Side-chain substitutions in a nanobody modelled against a bacterial HEPN domain protein

The target is a bacterial HEPN domain protein, with the sequence: MQNNKEIVLEWIKRADNDELNIVSILKHKDGEPSLTCFLSQQMAEKYLKALLIFYENNYPRIHSLIKLLTLISKYSPDILKEIEEEIILIEPYYIETRYSEDILAESFSWEMAEKAYESAKRIKNLVLEKLK

The starting nanobody, numbered sequentially rather than by an antibody scheme, is: QVQLQESGGGLVQPGGSLRLSCIASGRTLDKYMIGWFRQVPGKERTFVSGIVWEDGPKYYVNSVKGRFTISRDRAKNTVYLQMNSLKPEDTAVYYCAAMDLLTGQEYWGQGTQVTVSS

Co-folded model of the target and the binder:
């Protein structure tokens, strides 16, 4: 139980580091919108992993938000419906890590990057609420 | 519940072009990612290109950058793969695939052969 709590907090710290990078990129517009989208997916992934570890003390090597939510839904049955729009928006952004080859992403805008971050923030807030 | 039908494969000389089409039916595609995979006999399927239907972000494996272009026609529920400057290593069966972004469920077409040979 105490090891579980420490692991949960460590994943939250990692997700918060992703958020710091996202905010810096969006403030300065000094990177690529696609990187912001990718980091937003990573931030959400880490928050959902923290929540899954909190519920079942298990650490799966999963990058898909959909798969993580399927596992979490055993403990929070409505979670997918609560963040459906957010998941649809950012789930594809992990594609660079899903397949073993170098993958190039195109057609990203700063508007998409801002929406991706807003989606990751909604997921963060939902996870923090459920951790209480 | 999504059915995918590929077309446009064939035999072409190196440096040639083909356009693959994938027509989807059964459901609206607004919550899907649609893309192309290819398979050489005896090897696993590998990702080629994908497009997020609603928002339109596009993805390409590096080996096809600048040669292949993915696009969609929303009115026809169709995804295209324009393949230019084809090389013998592009020879494969090309599969259209769709992934439901809410459930992770995957749907696959039957494949279309692309052969690049002198």
């Amino acid at each position: 139980m105490q090891n579980n709590k420490e692991i949960v907090l460590e994943w939250i710290k990692r997700a918060d580091n992703d958020e710091l990078n996202i905010v810096s990129i969006l403030k300065h517009k000094d990177g690529e919108p696609s990187l912001t989208c990718f980091l937003s997916q990573q931030m959400a992934e880490k928050y959902l992993k923290a929540l899954l570890i909190f519920y079942e003390n298990n650490y799966p090597r999963i990058h898909s938000l959909i798969k993580l939510l399927t596992l979490i839904s055993k403990y929070s049955p409505d979670i997918l419906k609560e963040i459906e729009e957010e998941i649809i928006l950012i789930e594809p952004y992990y594609i660079e890590t899903r397949y073993s080859e170098d993958i190039l992403a195109e057609s990203f805008s700063w508007e998409m990057a801002e929406k991706a971050y807003e989606s990751a923030k909604r997921i963060k807030n939902l996870v923090l609420e459920k951790l209480k | 519940q999504v059915q995918l039908q590929e077309s446009g494969g064939g035999l072409v000389q190196p440096g040639g072009s083909l356009r693959l089409s994938c027509i989807a039916s059964g459901r609206t595609l607004d919550k899907y990612m649609i893309g192309w995979f290819r398979q050489v006999p005896g090897k696993e399927r590998t990702f080629v290109s994908g497009i997020v239907w609603e928002d339109g972000p596009k993805y390409y494996v590096n080996s096809v950058k600048g040669r292949f272009t993915i696009s969609r026609d929303r009115a026809k529920n169709t995804v295209y793969l324009q393949m230019n400057s084809l090389k013998p290593e592009d020879t494969a069966v090309y599969y259209c695939a769709a992934m439901d972004l809410l459930t992770g469920q995957e749907y696959w077409g039957q494949g279309t052969q692309v052969t690049v040979s002198s």

Every structure and binding outcome here rests on computation rather than experiment.

The first mutant is M33D+P57L+M99E. In the starting binder, which is the initial reference, M33 in CDR1 rests against target I95, P57 in CDR2 against target F108 and M112, and M99 in CDR3 grazes target R98. The mutations render the binder less sticky in the prediction. No reliable pose emerges, although placing a carboxylate beside the nonpolar target I95 is one plausible cost.

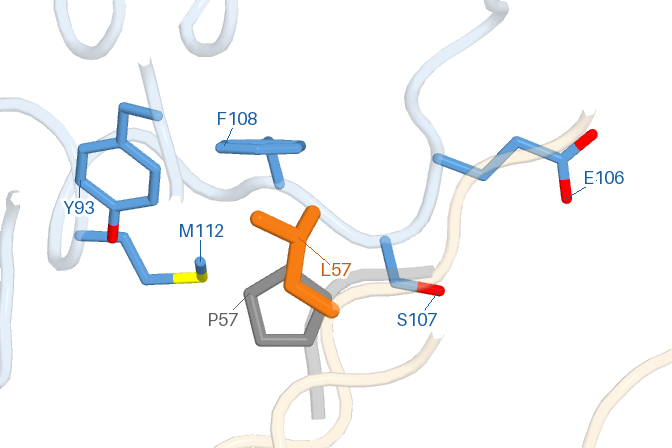
P57L, laid onto the reference pose, near target Y93, F108 and M112, with the old side chain gray, the new one orange and target residues blue. The close-ups each come from a single predicted structure, whose polar contacts are dashed; the text goes by what most predictions agree on, which may be fewer bonds.

P57L+L101I alters the same proline together with CDR3 L101, which lies against target I88 and P92. When introduced into this binder, the pair impairs predicted binding. Both changes preserve hydrophobic character, and without a dependable pose the loss remains unexplained.

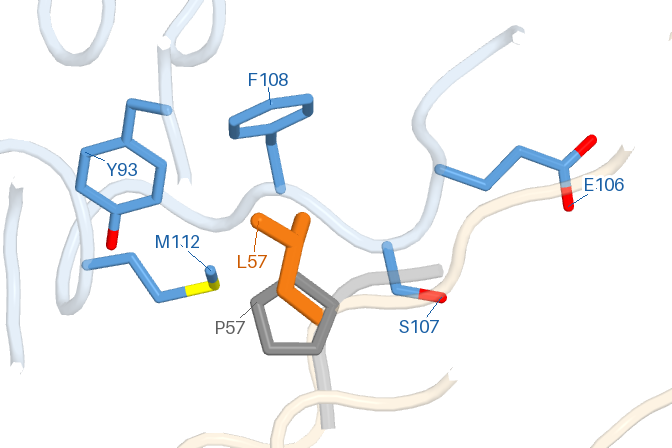
P57L beside target Y93, F108 and M112.

P57L+M99R again replaces the proline next to target F108 and M112, along with the methionine that brushes target R98. Carrying these mutations, the binder is predicted to bind worse than the reference. Its placement is uncertain, so neither change can be singled out.

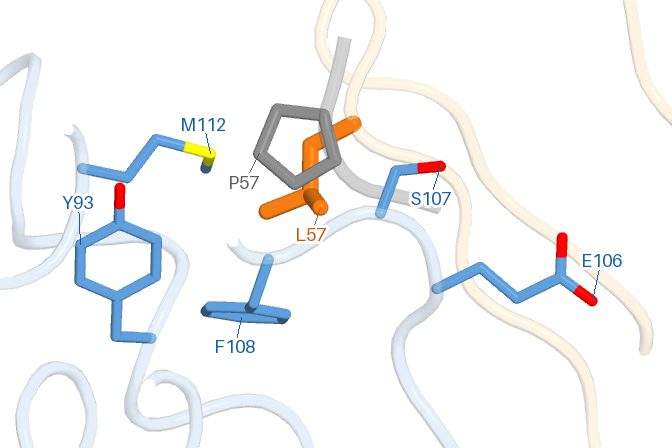
P57L with target Y93, E106, F108 and M112.

M33D+E106A changes the methionine on target I95 and CDR3 E106, which forms a salt bridge with target R98. The pair leaves the binder less sticky in the model, with no settled pose. Giving up an ion pair and bringing charge to a hydrophobic contact could each contribute.

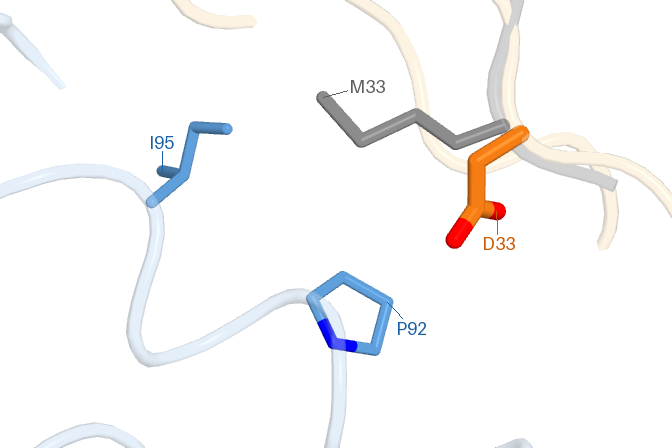
M33D, laid onto the reference pose, near target P92 and I95.

K31R+M33L modifies CDR1, where K31 pairs with target E84 and leans on target I88, and M33 meets target I95. These substitutions have little effect on predicted binding, and the reference stands. L33 retains the contact with target I95, whereas R31 finds no lasting partner, which suggests that the lysine's salt bridge is dispensable.

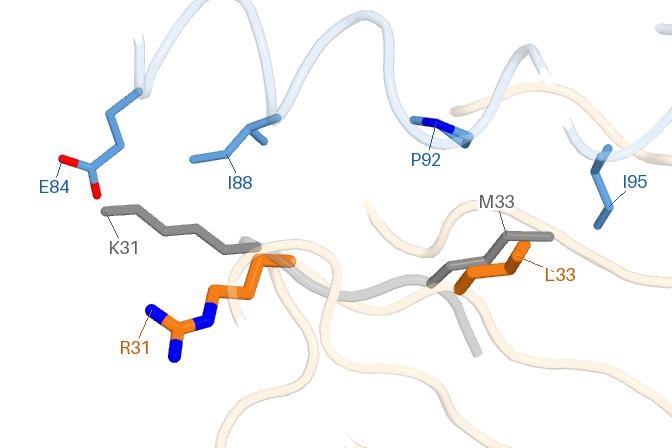
K31R and M33L with target E84, I88, P92 and I95.

D30N+P57L+M99R combines a change at CDR1 D30, which has no persistent contact, with those at the proline on target F108 and M112 and the methionine near target R98. With this set, the binder is expected to bind worse than the reference. No credible pose results, so neutralizing D30 apparently fails to rescue the other two mutations.

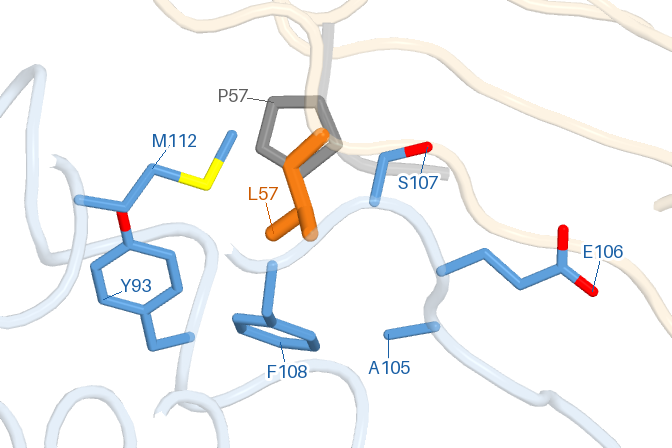
P57L near target Y93, A105, F108 and M112.

D30N+E54A+L101I replaces two acidic residues without steady partners, D30 and CDR2 E54, and the leucine on target I88 and P92. The combination renders the binder stickier in the prediction and becomes the reference. I101 keeps the leucine's partners and adds target E91, N30 grazes target I88, and A54 makes no steady contact. Elsewhere, binder K31 loses its salt bridge, F47 leaves target Y99, and P57 leaves target M112. The branched isoleucine may fit the helix better, and shedding negative charge may suit a surface rich in glutamate, but these effects cannot be separated.

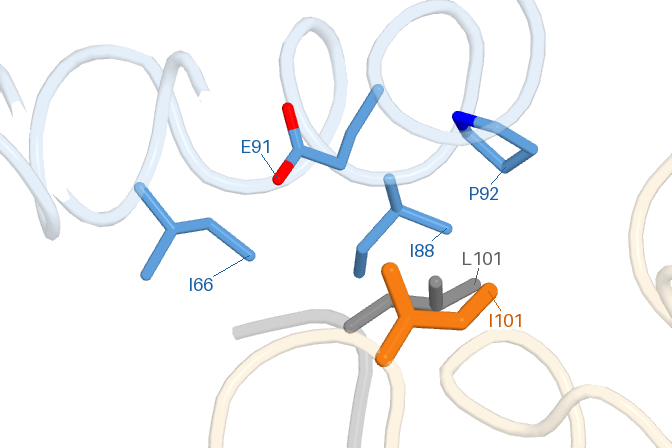
L101I against target I66, I88, E91 and P92.

G56R+I101L+E106D involves CDR2 G56, which lightly touches target Y93 and M112, I101 on target I88, E91 and P92, and binder E106, now grazing target Y99. When introduced into the reference, the mutations severely impair predicted binding. No pose is well defined, but arginine may be too large for a site where glycine already reaches the target.

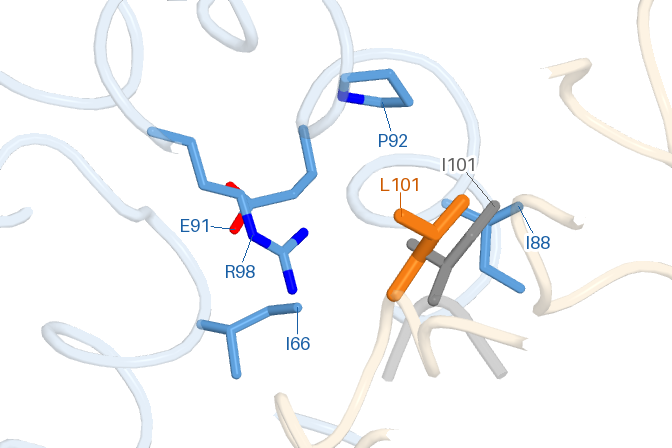
I101L with target I88, E91, P92 and R98.

V52D+D55P+I101L changes CDR2 V52, which sits on target P92, D55, which forms a salt bridge with target K115, and I101 on the target helix. Carrying all three, the binder is predicted to bind far worse than the reference. The model offers no firm pose, though an aspartate pressed against a proline ring would probably be poorly solvated.

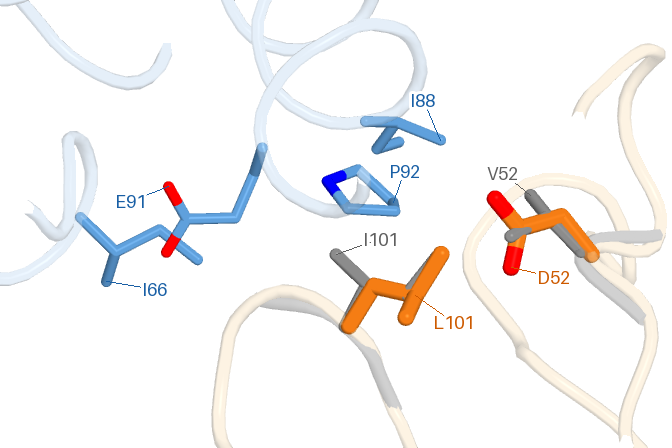
I101L and V52D, laid onto the reference pose, near target I88, E91 and P92.

P57D+K58I+I101V alters the proline, now against target Y93 and F108, and I101 on target I88, E91 and P92. It also replaces CDR2 K58, which touches target S107 and shares a backbone hydrogen bond with target E106. The modelled binder becomes much less sticky and has no reliable placement. Charge beside the aromatic rings and a shorter side chain at 101 are both possible causes.

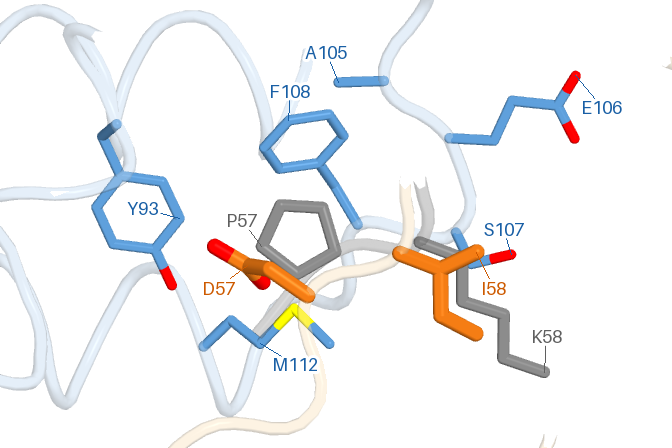
P57D and K58I, laid onto the reference pose, near target Y93, E106, S107 and F108.

P57A+K58L+I101M revisits these positions, which face target Y93 and F108, E106 and S107, and I88, E91 and P92, respectively. Introducing them sharply impairs predicted binding, and the pose is again unresolved. All the replacements are nonpolar, so hydrophobicity alone appears insufficient here.

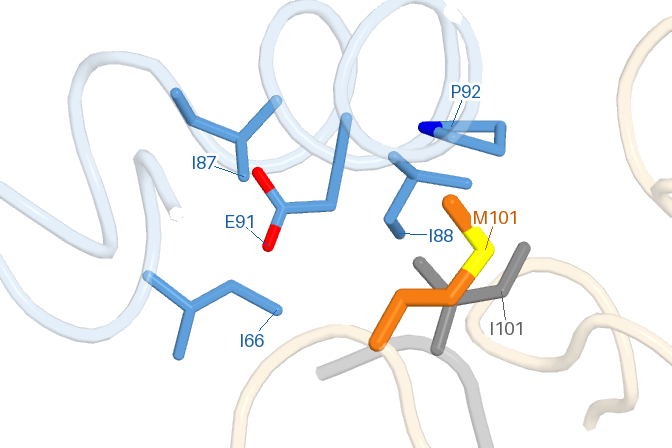
I101M with target I87, I88, E91 and P92.

D55P+P57L+I101L replaces the aspartate paired with target K115, the proline on target Y93 and F108, and the isoleucine on the target helix. Bearing these changes, the binder is expected to bind far worse than the reference. No trustworthy pose explains this, although every mutant so far that replaces I101 has fared badly.

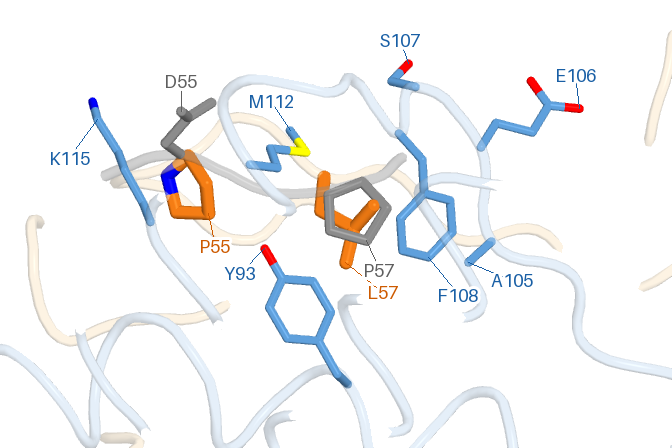
P57L and D55P near target Y93, F108, M112 and K115.

M33I+P57L changes M33, which has no steady contact in this reference, and P57 on target Y93 and F108. The pair makes the binder stickier in the prediction and is carried forward as the reference. I33 settles on target P92, L57 keeps the proline's partners while reaching target M112, and binder D55 gains a hydrogen bond to target Y93. Leucine seems to cover this hydrophobic patch more fully. Because every earlier mutant containing P57L lost ground, any benefit probably depends on the accompanying residues, perhaps I33.

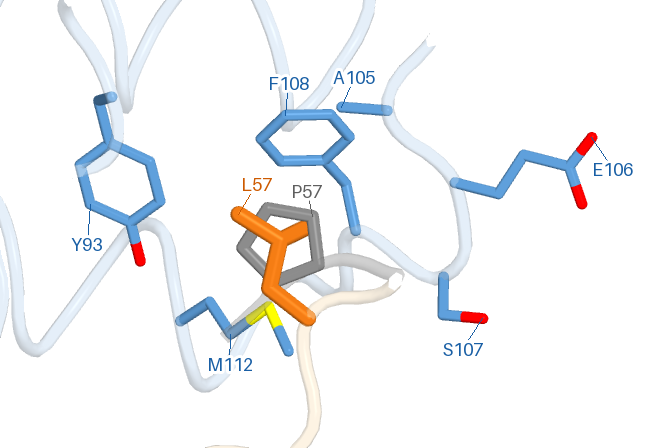
P57L against target Y93, F108 and M112.

A54R+L57P+I101L replaces A54, which skims target I88 and L89, and reverts L57, on target Y93, F108 and M112, and I101, on target I88, E91 and P92. When introduced into this binder, the set impairs predicted binding. R54 forms a salt bridge with target E85, binder E106 regains its own with target R98, and binder Y59 reaches target F108. However, P57 loses target Y93, as does the hydrogen bond from D55, and L101 retains only target P92. The added ion pairs apparently do not repay the lost packing.

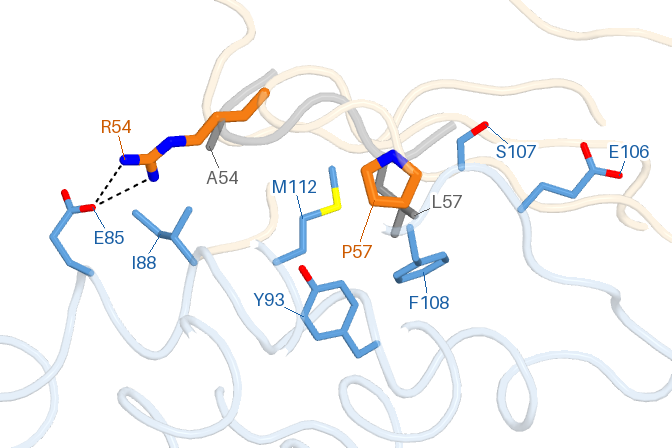
L57P and A54R with target E85, I88, Y93, F108 and M112.

T28S+D55P+M99R changes CDR1 T28 and CDR3 M99, neither steadily engaged, and D55, which bonds to target Y93 and rests on target M112. Carrying these mutations, the binder is predicted to bind about as well as the reference, which is retained. S28 and R99 find no stable partners, while P55 lies against target L89 and M112. Binder I101 loses target P92 and L102 loses target I87, so new packing may simply offset the contacts surrendered.

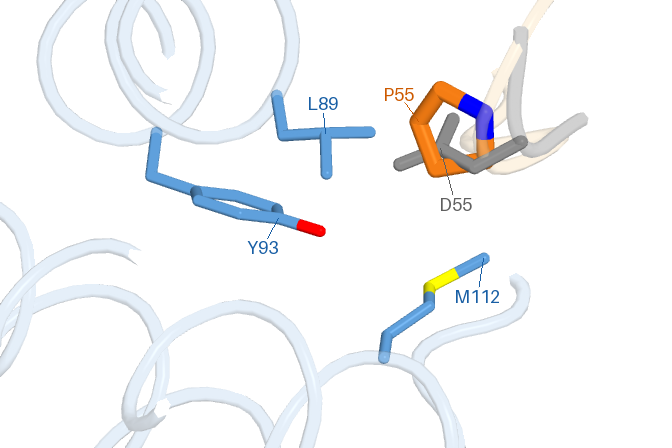
D55P beside target L89, Y93 and M112.

N30Y+Y59F+L102W alters N30, which grazes target I88, and CDR3 L102, which lies on target E84, I87 and I88. It also changes CDR2 Y59, which hydrogen bonds to the backbone of target P92 and nestles against target I95, I103 and A105. The mutations render the modelled binder far less sticky, without a dependable pose. Phenylalanine lacks the hydroxyl needed for that bond, and the larger rings at 30 and 102 may crowd the helix.

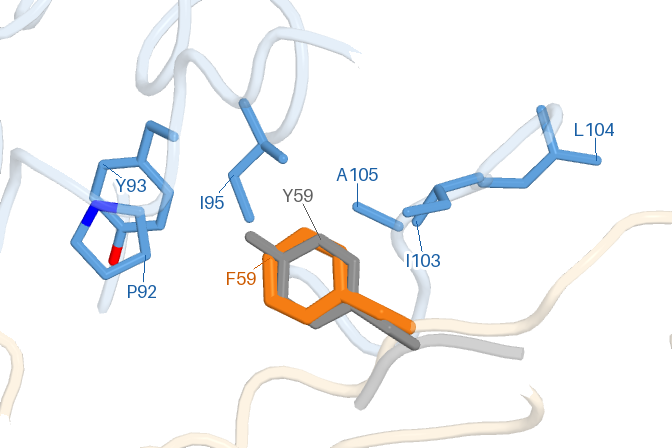
Y59F among target P92, I95, I103 and A105.

D55L+L57E+Y59M replaces the aspartate bonded to target Y93, the leucine on target Y93, F108 and M112, and the tyrosine bonded to target P92. Once introduced, these changes greatly impair predicted binding. The pose is uncertain, but the tyrosine hydroxyl is again absent, and glutamate brings charge to a hydrophobic patch, as aspartate did earlier at 57.

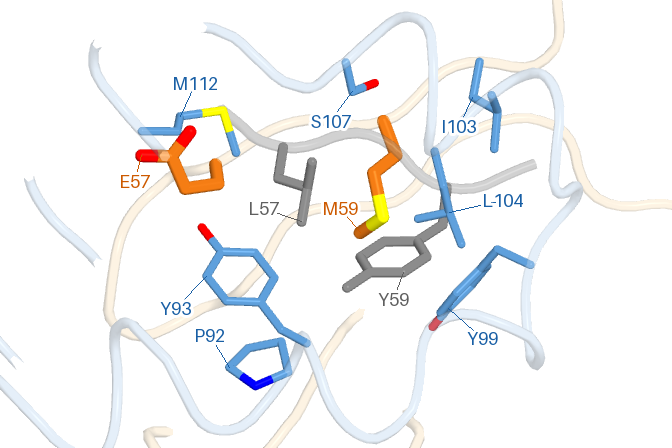
L57E and Y59M near target P92, Y93, I103 and M112.

V52A+D55P+K58Y changes V52 on target P92, D55 on target Y93 and M112, and K58, whose backbone pairs with target E106. Carrying this set, the binder is predicted to bind far better than the reference, and replaces it. A52 stays on target P92, P55 meets target L89 and P92, and Y58 keeps the backbone bond while resting on target S107. Binder L57 extends to target P92 and A105, although I101 leaves target I88 and L102 leaves target I87. The smaller alanine may let CDR2 settle more closely. D55P brought no gain in earlier combinations, so its partners probably matter, though none is tested alone.

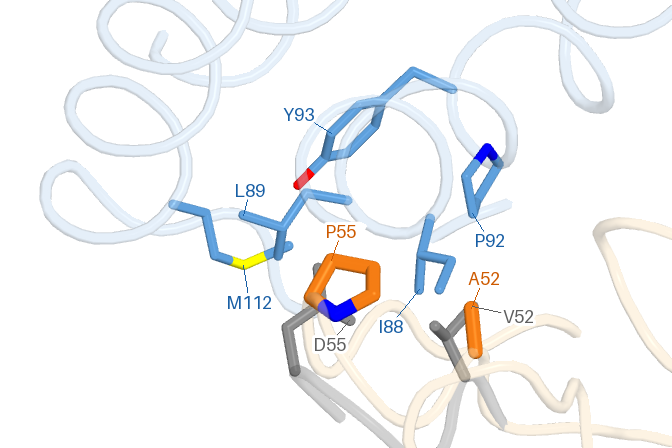
D55P and V52A with target I88, L89, P92 and Y93.

The best design overall carries D30N+M33I+V52A+E54A+D55P+P57L+K58Y+L101I. It has a confidently modelled interface and is predicted to bind far better than the starting nanobody. Its sequence is: QVQLQESGGGLVQPGGSLRLSCIASGRTLNKYIIGWFRQVPGKERTFVSGIAWAPGLYYYVNSVKGRFTISRDRAKNTVYLQMNSLKPEDTAVYYCAAMDILTGQEYWGQGTQVTVSS

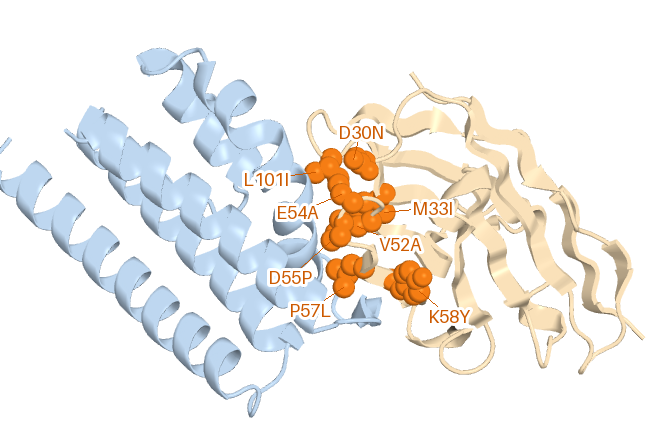
The final complex, with the target pale blue, the binder pale orange and side chains that differ from the start as orange spheres.

For this target, the predictions favor close, largely nonpolar packing around its P92, supplied mainly by CDR2. In the binder, this means a small nonpolar residue at 52, proline at 55 in that setting, and leucine at 57 across target Y93, F108 and M112, in a background with isoleucine at 33. Tyrosine at 59 combines ring packing with a hydrogen bond to the target backbone. Binder Y58, Y60 and N62 pair through their backbones with target E106, L104 and D102, while framework F47 and K65 rest on target I103 and L104. In CDR3, the predictions favor isoleucine at 101 and leucine at 102 along the target helix from E84 to P92.

Mutants with acidic residues at binder positions 33, 52 or 57, with large side chains at 30, 56 or 102, or with replacements of Y59 or I101 all fare worse in the predictions, although each carries other changes too. Peripheral salt bridges appear expendable, and the models give no reason to pursue them at the cost of hydrophobic fit.